# Editing an antibody Fv against an Actinomycetes N-acetyltransferase

The target was an N-acetyltransferase from Actinomycetes, possibly one domain of it.

Target sequence: MRGYGLWALEHRGSGAFLGFTGLAPMPVGVPGAGGVEVGWRLAREAWGQGYATEAAKAALAVAFDELRLDEVNSITAVLNAPSRAVMVRLGMTLSDEFEHPRIAAGSPLRPHVRYLLARPEH

Starting Fv, numbered sequentially along each chain: VH: EVKLQESGGGLVQPGGSMKLSCVASGFDFSDFAMSWVRQSPEKGLEWVAEIDIELYNYATHYAESVKGKFIISRDDSKSRLYLQMNSLRAEDTGIYYCVLMPLFLPYFGYWGQGTSVTVSS VL: DIQLTQSPAFMAASPGEKVTITCSVSSSVNIAFLHWYQQKSETSPKPWIYGTRILASGVPVRFSGSGSGTSYSLTISSMEAEDAATYYCQQVAQPPYTFGGGTKLEIK

All structures and binding effects described here were predicted by computation, not measured in a laboratory.

## Trial 1: H:Ala33Lys + L:Ile31Lys

H:Ala33 in CDR-H1 had no stable target contact, and L:Ile31 in CDR-L1 only grazed the target's Leu67 and Leu69. The pair was predicted to boost binding, and the variant became the parent.

H:Lys33 stayed clear, but L:Lys31 hydrogen-bonded to the target backbone at Leu67 and Arg68 and packed against Arg68 and Leu69. Its neighbors L:Asn30 and L:Ala32 also gained packing. Lysine's long reach probably suited the backbone carbonyls at this helix end, although neither edit was tested alone.

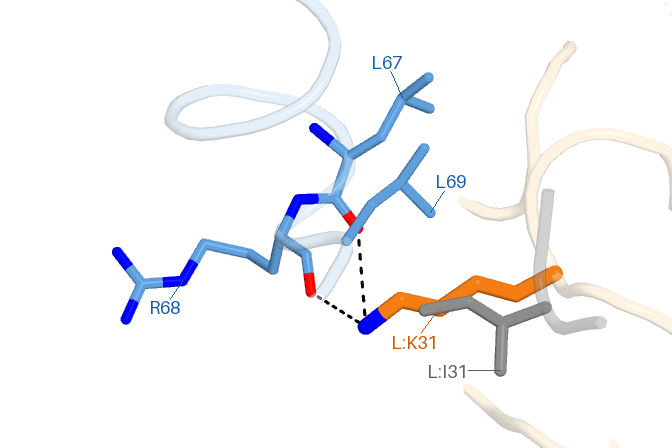
L:Ile31Lys beside the target's Leu67, Arg68 and Leu69, with the old side chain gray, the new one orange and target residues blue. Throughout, dashed lines are the polar contacts of just the one model drawn; the text counts only contacts that most of the models share.

## Trial 2: L:Tyr50His + L:Val92Leu

Framework residue L:Tyr50 brushed the target's Trp7, while L:Val92 in CDR-L3 brushed its Pro25. Predicted binding was far weaker, so the parent stayed.

No reliable binding pose emerged. Losing such light contacts hardly explains this; the residues may have supported the antibody's own loops.

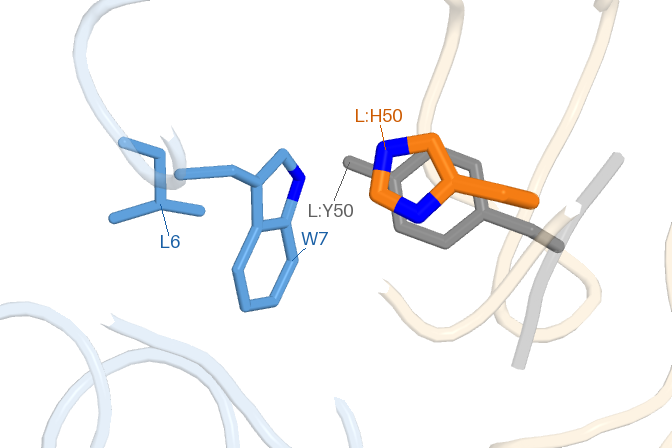
L:Tyr50His near the target's Leu6 and Trp7.

## Trial 3: H:Pro102Gly + H:Leu103Tyr

In CDR-H3, H:Pro102 made no lasting target contact and H:Leu103 skimmed the target's Ala24 and Arg41. The variant came out ahead in the prediction, and both edits were carried forward.

H:Gly102 lightly touched the target's Tyr4 and Gly5, and H:Tyr103 formed backbone-to-backbone hydrogen bonds with both. Exchanging rigid proline for flexible glycine may have let the two loops align.

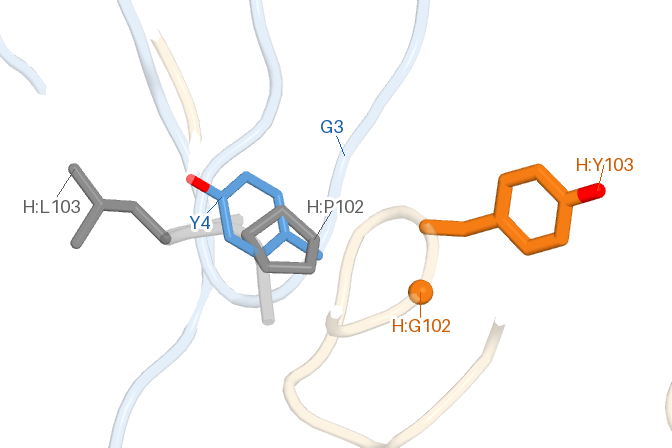
H:Pro102Gly + H:Leu103Tyr near the target's Gly3 and Tyr4, with the old binder overlaid on the new pose.

## Trial 4: L:Arg53Asp + L:Val92Arg

L:Arg53 in CDR-L2 hydrogen-bonded to the backbone of the target's Glu66 and packed against its Arg68, despite their like charges. L:Val92 still brushed the target's Pro25. This variant scored far below the parent and was dropped.

It could not be placed confidently on the target. Aspartate might seem a natural partner for the target's Arg68, but it cannot donate a side-chain hydrogen bond to a backbone carbonyl. The large, charged L:Arg92 could equally have been responsible.

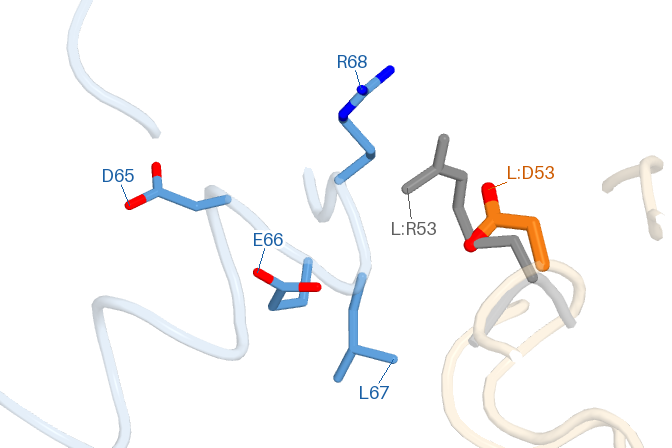
L:Arg53Asp beside the target's Asp65, Glu66, Leu67 and Arg68, with the variant overlaid on the parent's pose.

## Trial 5: H:Asp31Leu + L:Lys31Arg

H:Asp31 in CDR-H1 rested on the target's Phe20. L:Lys31 hydrogen-bonded to the backbone of the target's Arg68 and packed on its Leu69. Predicted binding was about the same, and the parent was retained.

H:Leu31 packed against the target's Phe17 and Phe20, and H:Phe32 also reached Phe20. L:Arg31 kept its packing but lacked the hydrogen bond, so a hydrophobic gain may have offset a polar loss.

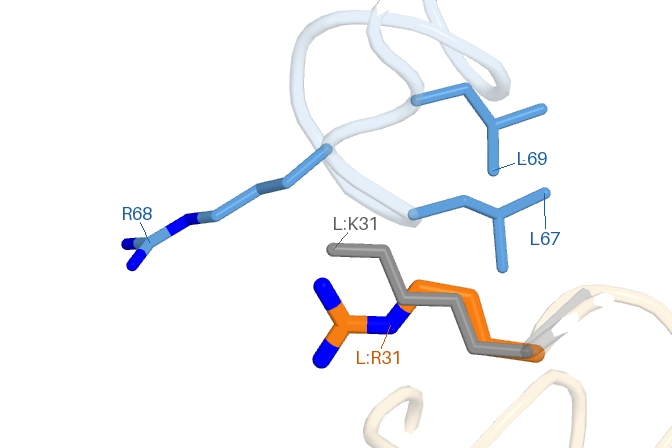
L:Lys31Arg beside the target's Leu67, Arg68 and Leu69.

## Trial 6: H:Ile53Val + L:Phe33Tyr

H:Ile53 in CDR-H2 had no persistent target contact, whereas L:Phe33 in CDR-L1 lay against the target's Ala24, Pro25 and Val36. These conservative edits were predicted to be highly damaging and were discarded.

The pose became uncertain. Tyrosine's hydroxyl may have fitted poorly on that nonpolar patch, though an effect of H:Val53 on its own loop cannot be excluded.

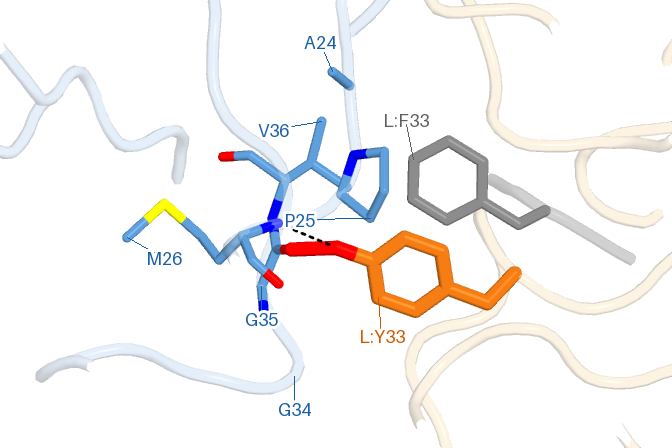
L:Phe33Tyr among the target's Ala24, Pro25, Met26 and Val36.

## Trial 7: H:Leu105Phe + L:Arg53Trp

H:Leu105 in CDR-H3 packed against the target's Leu23 and Leu67, and L:Arg53 engaged its Glu66 and Arg68. The variant came out far behind in the prediction, leaving the parent in place.

The pose shifted. L:Trp53 kept the backbone hydrogen bond, but H:Phe105 traded both leucines for the target's Trp7, and H:Phe104 lost its packing on Trp7 and Ala59. The bulkier rings probably pushed CDR-H3 out of position.

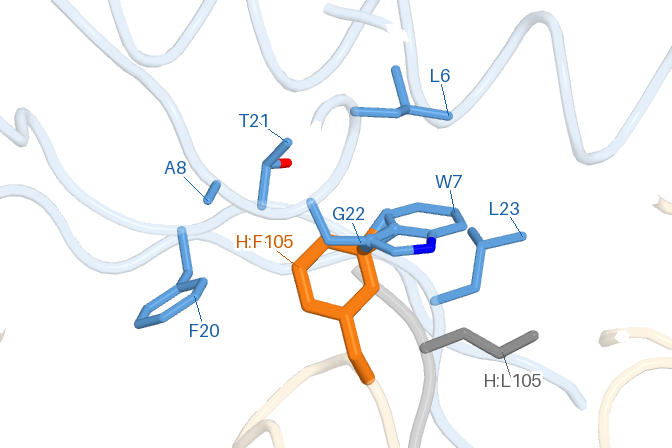
H:Leu105Phe near the target's Trp7, Thr21 and Leu23, with the old binder overlaid on the new pose.

## Trial 8: H:Phe32Met + L:Arg53Trp

H:Phe32 in CDR-H1 just reached the target's Tyr4, while L:Arg53 held the backbone of its Glu66. The pair was predicted to diminish binding sharply and was not kept.

H:Met32 grazed the target's Ala8. L:Trp53 packed on the target's Leu67 without a hydrogen bond, and L:Lys31 lost its hydrogen bond and packing. Two large setbacks sharing this tryptophan suggested that it suited the helix end poorly, although it always had a partner edit.

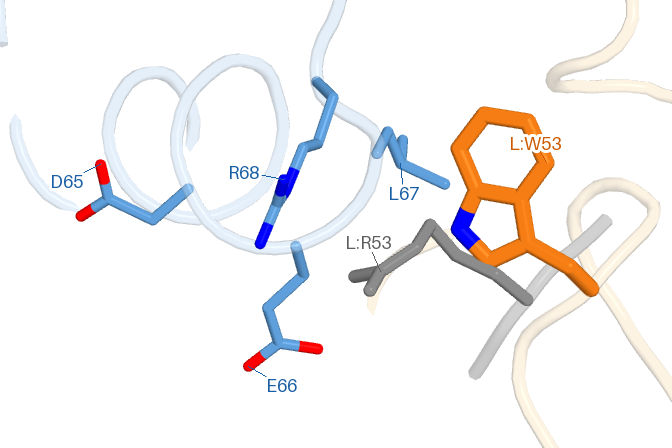
L:Arg53Trp beside the target's Asp65, Glu66, Leu67 and Arg68.

## Trial 9: H:Lys33Ala + H:Tyr103Leu

Both edits restored starting residues. H:Lys33 had no regular target contact, and H:Tyr103 paired its backbone with the target's Tyr4 and Gly5. The variant scored below the parent, which was retained.

H:Ala33 stayed clear, while H:Leu103 merely skimmed the target's Ala24. The lost hydrogen bonds were the likelier cause, and H:Gly102, still present, was apparently not enough to secure them.

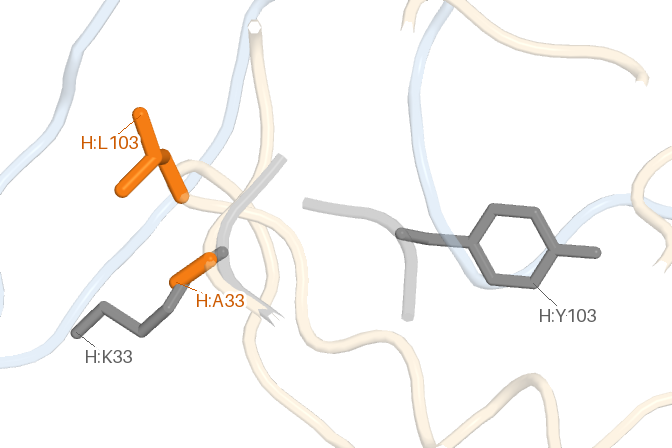
H:Lys33Ala + H:Tyr103Leu, with the old binder overlaid on the new pose and no target residue close enough to draw.

## Trial 10: H:Lys33Phe

H:Lys33 still had no stable contact with the target. Phenylalanine was predicted to be tolerated, with no clear gain, so lysine stayed.

The ring packed on the target's Gly3 and Tyr4, and the pose shifted. L:Asn30 gained a hydrogen bond to the backbone of the target's Gly34, while H:Leu55 left its Arg41. These changes may have canceled out.

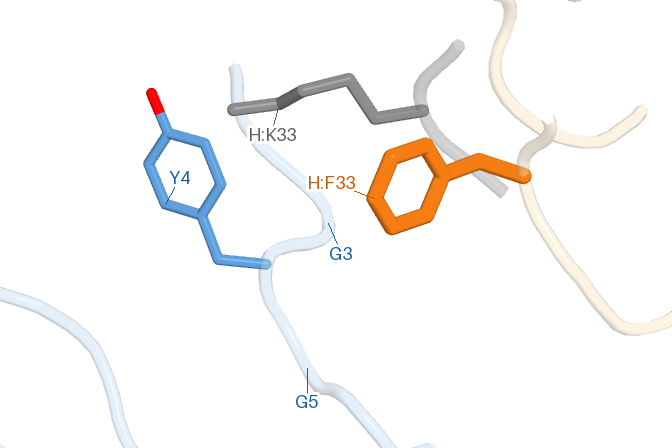
H:Lys33Phe beside the target's Gly3, Tyr4 and Gly5.

## Trial 11: H:Phe104Gln + L:Ala32Glu

H:Phe104 in CDR-H3 nestled among the target's Trp7, Thr21, Ala59 and Val62. L:Ala32 in CDR-L1 packed on its Leu69. With these edits, predicted binding was much weaker, and the parent stood.

No dependable pose was found. Both edits put polar groups against largely hydrophobic surfaces, where shedding water is costly, so either could have caused the drop.

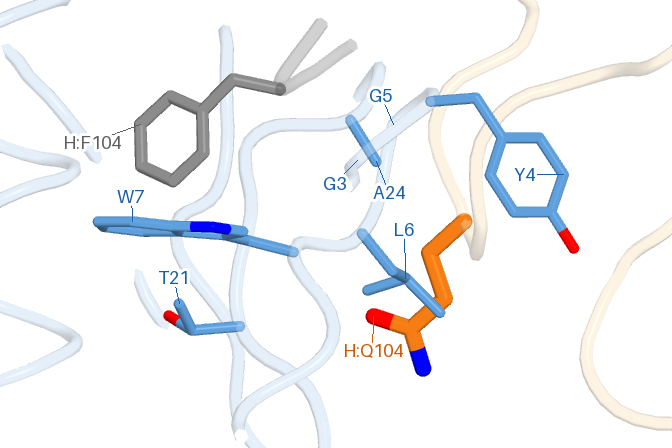
H:Phe104Gln near the target's Trp7, Thr21 and Ala24, with the variant overlaid on the parent's pose.

## Trial 12: H:Gly102Ala + H:Phe104Gly

H:Gly102 lightly touched the target's Tyr4 and Gly5, while H:Phe104 sat between its Trp7, Thr21, Ala59 and Val62. The variant came out level in the prediction and was not adopted.

H:Ala102 made no stable contact, and H:Gly104 formed a backbone-to-backbone hydrogen bond with the target's Leu23, which may have compensated for the missing ring. Loss of that ring alone therefore seemed unlikely to explain trial 11.

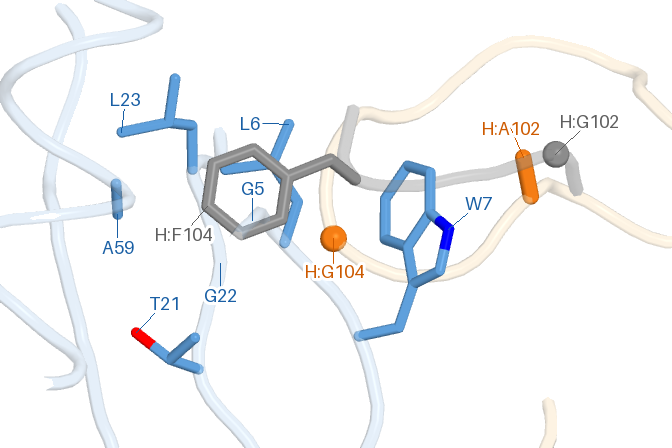
H:Gly102Ala + H:Phe104Gly near the target's Gly5, Trp7, Leu23 and Ala59.

## Trial 13: H:Gly102Tyr + H:Leu105Met

H:Gly102 brushed the target's Tyr4 and Gly5, and H:Leu105 bridged its Leu23 and Leu67. Together the edits were predicted to diminish binding, so neither was kept.

H:Tyr102 packed on the target's Gly5, the pose shifted, and H:Met105 retained only the Leu67 contact. The ring may have crowded the loop, or methionine may have fitted less snugly than branched leucine.

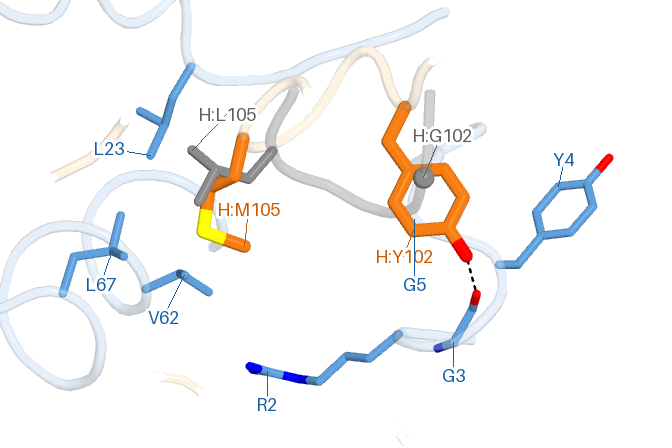
H:Gly102Tyr + H:Leu105Met near the target's Gly5, Leu23, Val62 and Leu67.

## Trial 14: H:Tyr103Gln

H:Tyr103 hydrogen-bonded through its backbone to the target's Tyr4 and Gly5. Glutamine was predicted to be advantageous, and the variant became the parent.

H:Gln103 kept the bond to Gly5 and added packing on the target's Phe20. Its slimmer side chain plausibly fitted against that strand while preserving the backbone pairing that leucine had lacked.

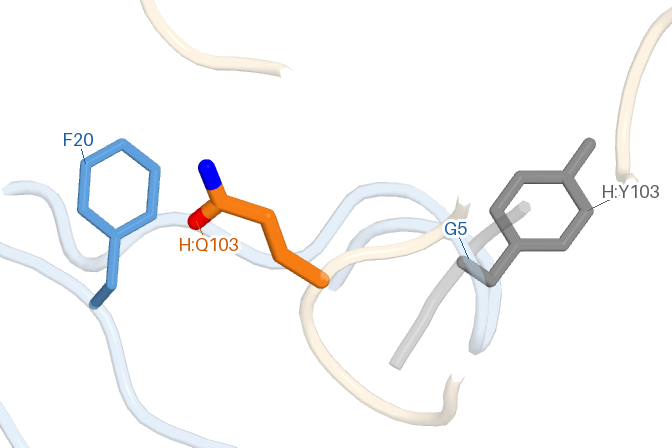
H:Tyr103Gln beside the target's Gly5 and Phe20, with the old binder overlaid on the new pose.

## The final design

The best design came from trial 14 and carried H:Ala33Lys + H:Pro102Gly + H:Leu103Gln + L:Ile31Lys. Its predicted binding was far stronger than the starting design's, and its interface was modeled with moderate confidence.

Final sequence: VH: EVKLQESGGGLVQPGGSMKLSCVASGFDFSDFKMSWVRQSPEKGLEWVAEIDIELYNYATHYAESVKGKFIISRDDSKSRLYLQMNSLRAEDTGIYYCVLMGQFLPYFGYWGQGTSVTVSS VL: DIQLTQSPAFMAASPGEKVTITCSVSSSVNKAFLHWYQQKSETSPKPWIYGTRILASGVPVRFSGSGSGTSYSLTISSMEAEDAATYYCQQVAQPPYTFGGGTKLEIK

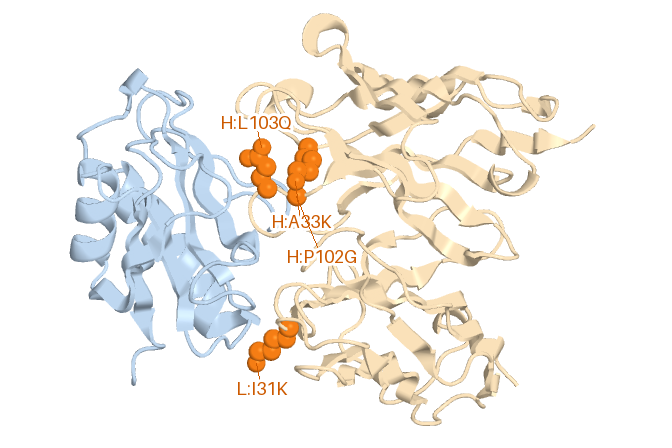
The final complex, with the target pale blue, the binder pale orange and side chains that differ from the start as orange spheres.

## What this target wants from a binder

The predictions favored a CDR-H3 that paired with the target's backbone at Gly5 and Leu23. That went with a small residue at H:102, glutamine over tyrosine at H:103, and leucine at H:105 against the target's Leu23 and Leu67. H:Phe104 packed widely, although glycine was tolerated there alongside H:Ala102.

On the light chain, they favored long hydrogen-bond donors, L:Lys31 and L:Arg53, reaching the target backbone at Arg68 and Glu66. Nonpolar L:Ala32 and L:Phe33 covered the target's Leu69 and its Ala24, Pro25 and Val36 patch, respectively.

The predictions argued against polar replacements at L:32, L:33 and H:104, rings at H:102 and H:105, and replacing L:Tyr50, L:Arg53 or L:Val92. Each of these warnings rested on paired edits, so the blame on any single position remained an inference.